Interviewer: The starting design is a 71-residue minibinder against a FixH family protein from Cypionkella.

The target sequence: MNIKHPARSFVLAQALTLAATFGALAAPEDYTFKIIGSELHQGAGAAITVSPTDLRTNAPASDAVIFTTRLDMAPEGMEGMTTPVEAVASGIPGQYQFKADLAMAGDWRFQIAAKVQGEAETVQGELILGVKP

The starting binder: MSLEELVKKFSEEELKKFFMEAFRKIWGDSEEYKKLKKEGDKEGLKKYMEENYESMNELMKLYRENRKKFQ

Predicted starting complex, target first:
């Protein structure tokens, strides 16, 4: 390969690439929320445990603050069917637990927003929870 | 009028509203459910929900079956 391009142009392009990568280390798509534990059943005070996981490292985010949650039956066409979500202590770093009354078996949508230490933007996710009788 | 006859008259939005209201009469909006939640009566709430599981699941099955006519 006989390329005679100026070295300054190549170096400048690499420097801009490096500056872009370390200046924007995380975006919402770098995380996923994983459901942890056994299957969910219809009932009062059901425990729902999630782990916000950094896809770049495959590590749980142990310094997250979940500040918005919504649990509804939109997957069943009933978005207005909501149930209150109460945060409770999990005792395990990187795992965040909630209690909710799951009145009906079926698919529920769990929408989550979190602040993760070291991330400039809100991390958002949506889980579809299969709730069994 | 049977439930089957009633749902034949519904638009999709009316079907959703009808079934949501039926679900809420057992859950959320029922005086017994609200009382048990307010009192923090965890055993009573568990029992109330267990007594209604089968009815709720049958109602959900009927909802799903009738919702298919709009898909």
């Amino acid at each position: 390969m006989n390329i005679k391009h100026p070295a300054r142009s190549f170096v400048l392009a690499q420097a801009l690439t490096l500056a872009a990568t370390f200046g924007a280390l995380a975006a919402p798509e770098d995380y996923t929320f994983k459901i942890i534990g056994s299957e969910l059943h219809q009932g009062a005070g059901a425990a729902i445990t999630v782990s916000p996981t950094d896809l770049r490292t495959n590590a749980p985010a142990s310094d997250a603050v979940i500040f918005t949650t919504r649990l509804d039956m939109a997957p069943e066409g009933m978005e207005g069917m909501t149930t209150p979500v109460e945060a409770v202590a999990s005792g395990i770093p990187g795992q965040y637990q909630f209690k909710a009354d799951l009145a009906m078996a079926g698919d529920w949508r769990f929408q989550i927003a979190a602040k993760v230490q070291g991330e400039a933007e809100t991390v958002q996710g949506e889980l579809i929870l299969g709730v069994k009788p | 009028m049977s439930l089957e006859e009633l749902v034949k008259k519904f638009s999709e939005e009316e079907l959703k509203k009808f079934f949501m209201e039926a679900f809420r009469k057992i859950w959320g909006d029922s005086e017994e459910y609200k009382k048990l939640k307010k009192e923090g009566d965890k055993e009573g709430l568990k029992k109330y929900m267990e007594e209604n599981y089968e009815s709720m699941n049958e109602l959900m099955k009927l909802y799903r079956e009738n919702r298919k006519k709009f898909q």

How does it sit?

Designer: Mainly across target loops. The binder's M20, F23, M56 and M60, on helices 2 and 4, cover a nonpolar patch of target M78, M81 and M104. Around it, binder Y33 and K37 engage target D101, binder Y53 and N57 reach target Q42, and binder Y63, R64 and R67 hold target E76. All structures and binding effects here are computed predictions, not measurements.

Interviewer: Taking that binder as the template, what about M to A at position 60 with R to K at 67?

Designer: Predicted binding is greatly reduced. M60 packs against target M78, R67 hydrogen-bonds to the target's E76 backbone, and both replacements are shorter. The mutant has no reliable pose, so the cause is uncertain.

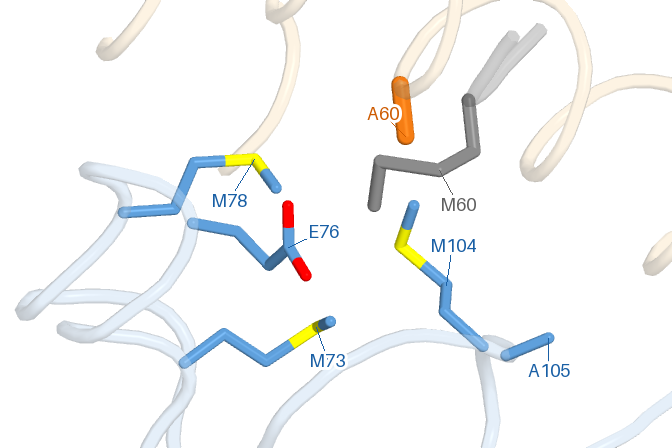
M to A at 60 near target M78, with old side chains gray, new ones orange and target residues blue. In every panel, a dashed line is a polar contact in that particular model; the text counts only contacts that most of the models share.

Interviewer: K to H at 37 and R to H at 67?

Designer: Computed binding goes down. No dependable pose emerges, but histidine, shorter and mostly neutral, probably substitutes poorly in K37's salt bridge with target D101 or R67's backbone bond.

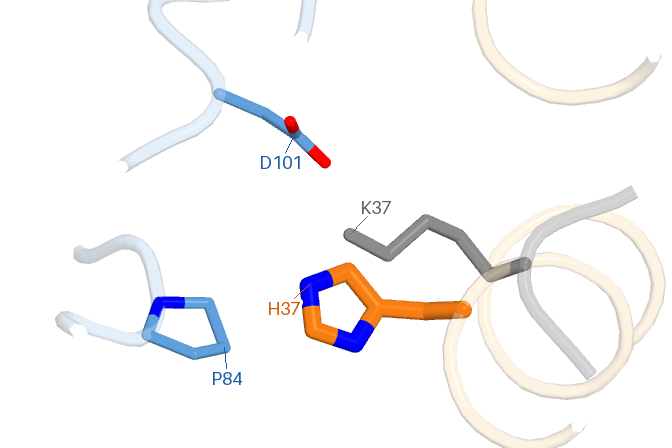
K to H at 37 near target P84 and D101.

Interviewer: Y to L at both 33 and 63?

Designer: That is expected to hurt badly. The tyrosines hydrogen-bond to target D101 and the E76 backbone respectively, which leucine's side chain cannot do. The mutant's placement is uncertain.

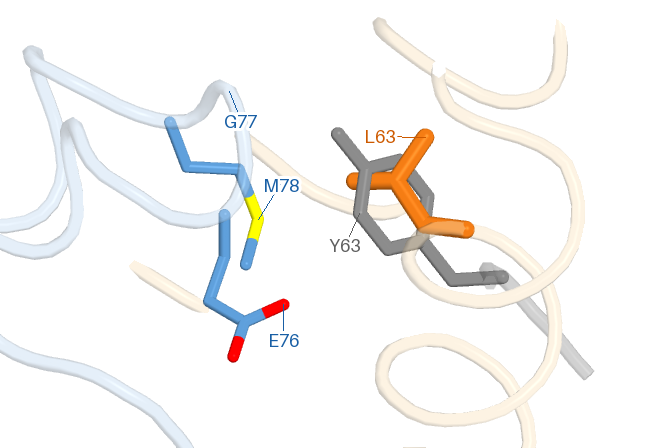
Y to L at 63, overlaid on the template's pose near target E76 and M78.

Interviewer: L to P at 45, M to L at 60 and R to V at 67?

Designer: It is a poorer predicted binder, with no trustworthy pose. Proline may disturb helix 4 where L45 meets target A44, leucine reshapes the contact with target M78, and valine cannot make R67's hydrogen bond.

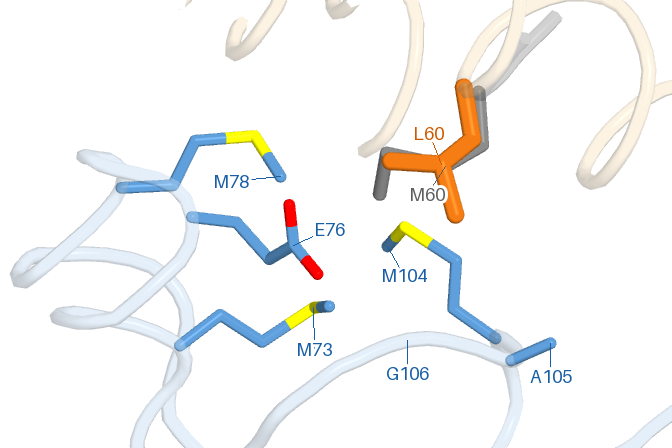
M to L at 60 near target M78 and M104.

Interviewer: F to M at 23, N to D at 57 and R to M at 64?

Designer: Computed binding falls sharply. The template's F23 covers the methionine patch, N57 bonds to target Q42, and R64 pairs with target E76. Losing that charge pair may matter, but the pose is unresolved.

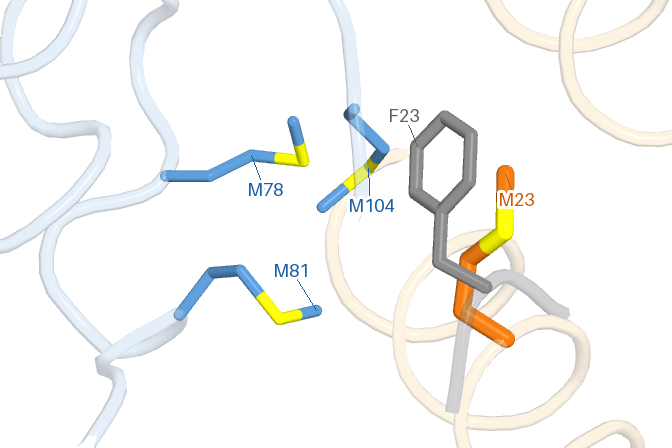
F to M at 23, overlaid on the template's pose near target M78, M81 and M104.

Interviewer: R to K at 24 and Y to K at 53?

Designer: Predicted binding is greatly improved, and this becomes the template. K24 still lies against target M81, and K53 packs on target Q42 and now P133, perhaps helped by its flexibility. Yet the old backbone hydrogen bonds to target G80 and Q42 disappear, as does L45's contact with target A44, so contacts hardly explain the gain.

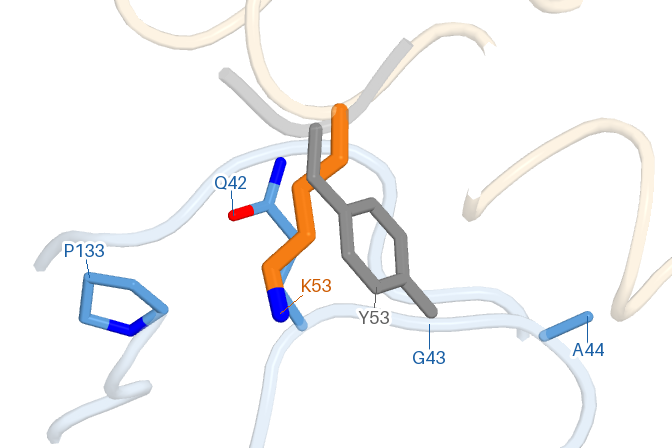
Y to K at 53 near target Q42 and P133.

Interviewer: K to E at 16, K to E at 37 and K to R at 46?

Designer: Predicted binding is reduced. E16 still touches target G77, and R46 rests more firmly on target A44. But the salt bridge from 37 to target D101 vanishes, along with Y33's hydrogen bond. An acid facing an acid is the likely problem.

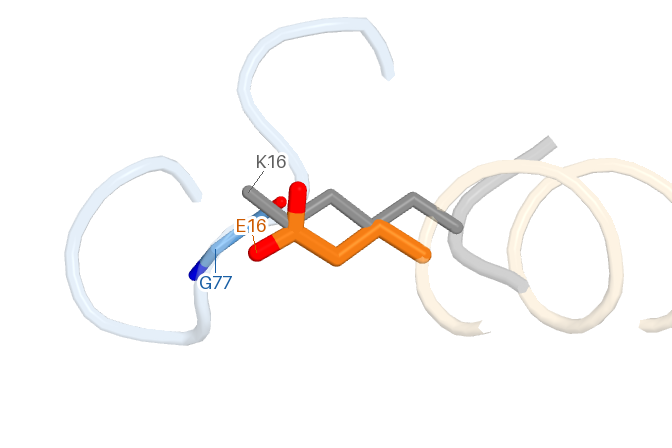
K to E at 16 near target G77.

Interviewer: W to F at 27, K to Q at 53 and R to V at 64?

Designer: This is a much poorer predicted binder. F27 gives up target M104 and W108 while gaining D101, Q53 loses target P133, and V64 only grazes target E76. Binder R67 picks up a salt bridge there, apparently without compensating.

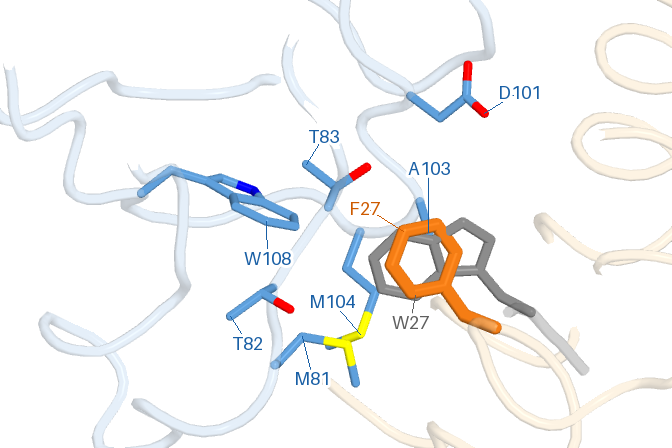
W to F at 27 near target M81, A103, M104 and W108.

Interviewer: K to H at 53 and R to A at 64?

Designer: Computed binding drops steeply. H53 keeps both target neighbors and adds a hydrogen bond to Q42, while A64 loses touch with the target. That points toward R64's salt bridge with target E76, though neither mutation is isolated.

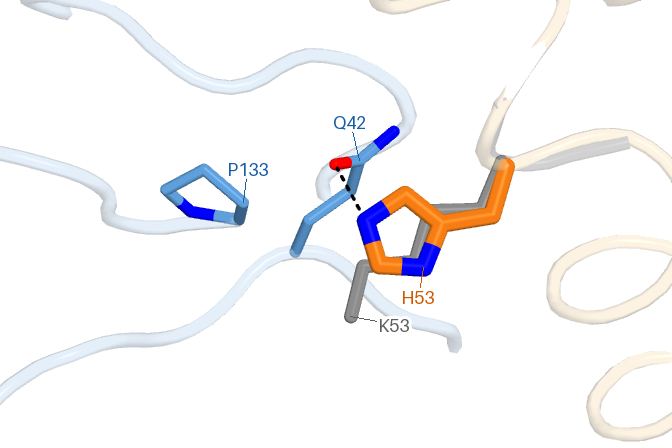
K to H at 53 near target Q42 and P133.

Interviewer: F to L at 23 and W to F at 27?

Designer: The pair is expected to help, and is carried forward. L23 keeps all the methionine contacts, while F27 sits on target T83, D101 and A103. Binder K24 gains a bond to the target's G80 backbone, and M60 reaches target M104. Smaller side chains may let the surfaces settle together.

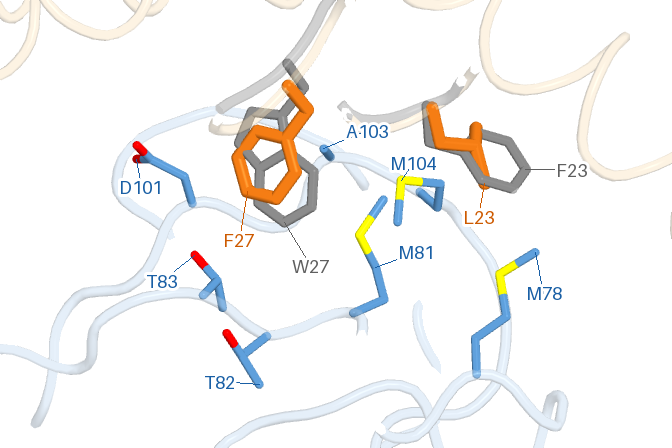
F to L at 23 and W to F at 27 near target M78, M81, A103 and M104.

Interviewer: F to W at 27, M to L at 49 and M to L at 56?

Designer: Predicted binding is essentially unchanged, so the template stays. W27 reaches target M81 and M104, L49 keeps the same neighbors, and L56 trades target M104 for A103. K24's backbone bond goes, so gains and losses may cancel.

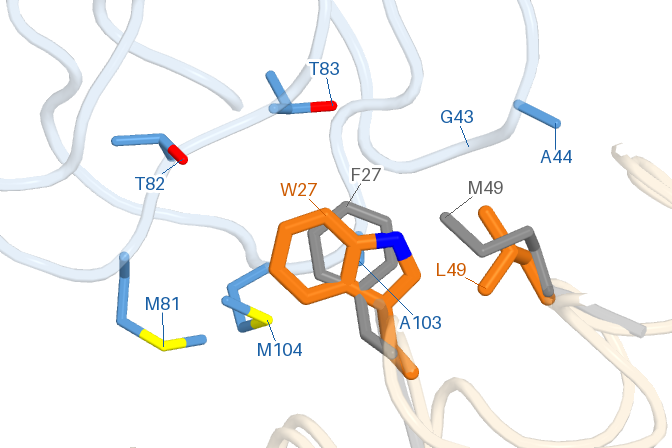
F to W at 27 and M to L at 49 near target A44, M81 and A103.

Interviewer: M to I at 60, Y to I at 63 and R to S at 67?

Designer: Predicted binding is strongly reduced, and no convincing pose remains. These shorter residues probably cannot maintain the packing on target M78 and M104 or the bonds to the E76 backbone.

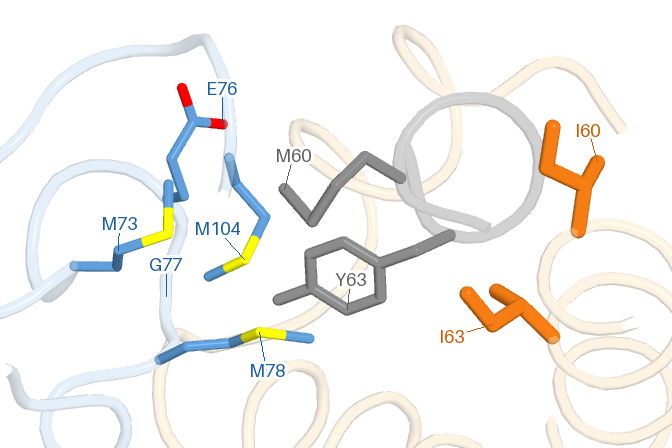
M to I at 60 and Y to I at 63, overlaid on the template's pose near target E76 and M78.

Interviewer: K to S at 53 and M to W at 56?

Designer: Expect that to hurt considerably. Serine may fall short of target Q42 and P133, and tryptophan may crowd target M104, where M56 fits. Without a reliable pose, both are guesses.

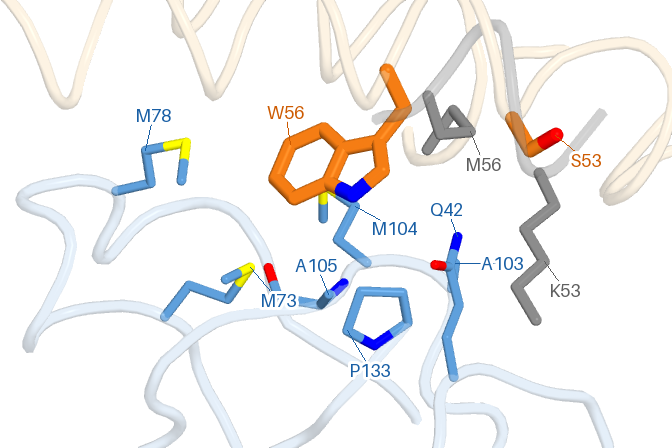
K to S at 53 and M to W at 56 near target Q42, M104 and P133.

Interviewer: L to I at 3, G to I at 28 and N to D at 57?

Designer: Computed binding goes up, making this the template. Position 3 stays off the interface, and D57 preserves the hydrogen bond to target Q42. I28 gives the binder's loop a nonpolar contact with target P84, plausibly outweighing packing lost at 23, 49 and 53.

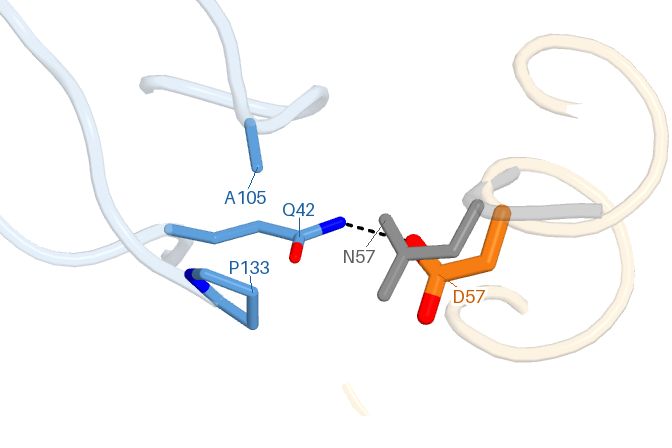
N to D at 57 near target Q42.

Interviewer: K to H at 24 and I to A at 28?

Designer: That makes a poorer predicted binder. H24 stays on target M81 but loses the G80 backbone bond, and alanine no longer reaches target P84. Either could matter, as could the loss of R67's salt bridge with target E76.

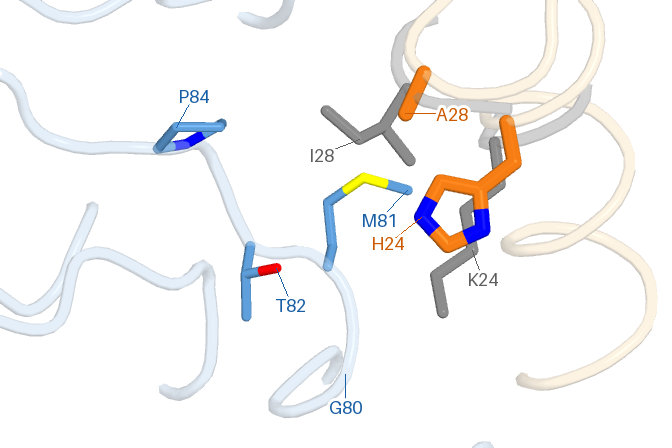
K to H at 24 and I to A at 28 near target G80, M81 and P84.

Interviewer: Y to K at 33 and R to Y at 67?

Designer: Computed binding goes far down, and the binder sits differently. K33 pairs with target E76 instead of D101, while Y67 has no lasting contact. A new salt bridge apparently cannot replace the original anchors.

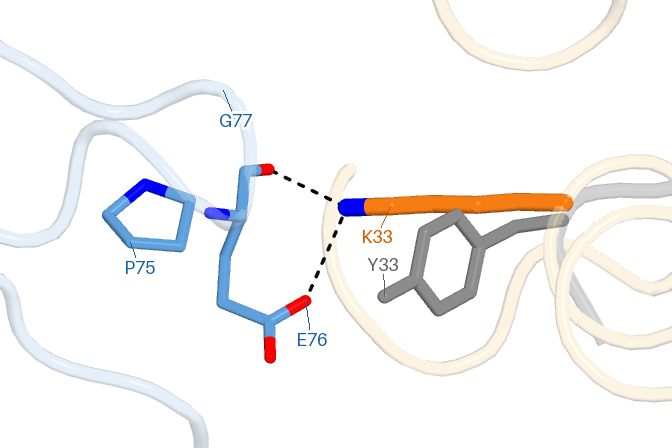
Y to K at 33 near target E76, with the old binder overlaid on the new pose.

Interviewer: M to Y at 20 and F to L at 27?

Designer: Predicted binding is much reduced. Y20 loses target M78, and L27 retains only target A103 from phenylalanine's broad footprint. Binder K24 and I28 also lose their contacts, suggesting this whole stretch fits less closely.

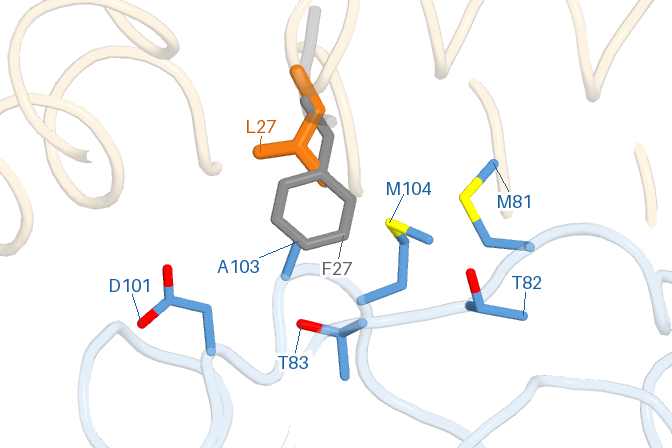
F to L at 27 near target M81, T83 and A103.

Interviewer: M to W at 20 and R to H at 67?

Designer: They are expected to hurt a great deal. The pose is uncertain, but tryptophan may be too bulky against target M78, G80 and M81, and histidine is ill-suited to R67's salt bridge with target E76.

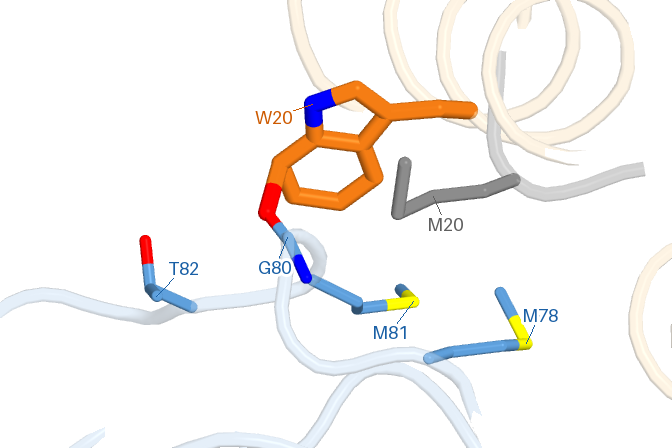
M to W at 20 near target M78, G80 and M81.

Interviewer: Which design comes out best?

Designer: The template carrying I3, L23, K24, F27, I28, K53 and D57. It is a far better predicted binder than the start, with a confidently modelled interface.

Its sequence: MSIEELVKKFSEEELKKFFMEALKKIFIDSEEYKKLKKEGDKEGLKKYMEENKESMDELMKLYRENRKKFQ

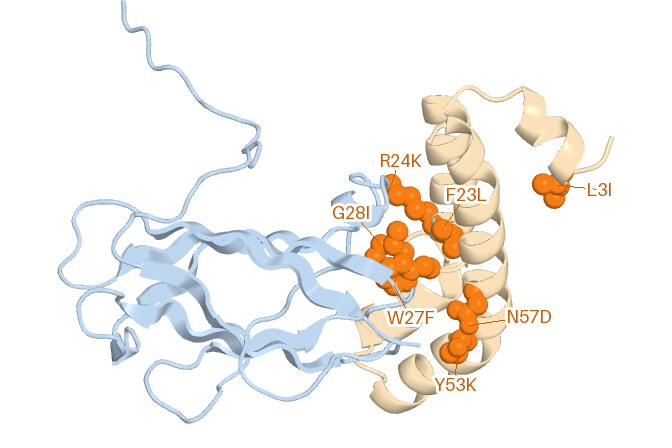
The final complex, with the target pale blue, the binder pale orange and changed side chains as orange spheres.

Interviewer: What does this target want from a binder?

Designer: The predictions favor methionines at binder positions 20, 56 and 60 and leucine at 23 over the target's methionine patch, an aromatic at 27, and isoleucine at 28 against target P84. Around these, they favor Y33 and K37 at target D101, Y63, R64 and R67 at target E76, K24 by target G80, and K53 and D57 at target Q42.

They disfavor large aromatics at 20 or 56, an acid at 37, and replacing the residues that hold target E76. Every mutant combines mutations, so each preference remains an inference.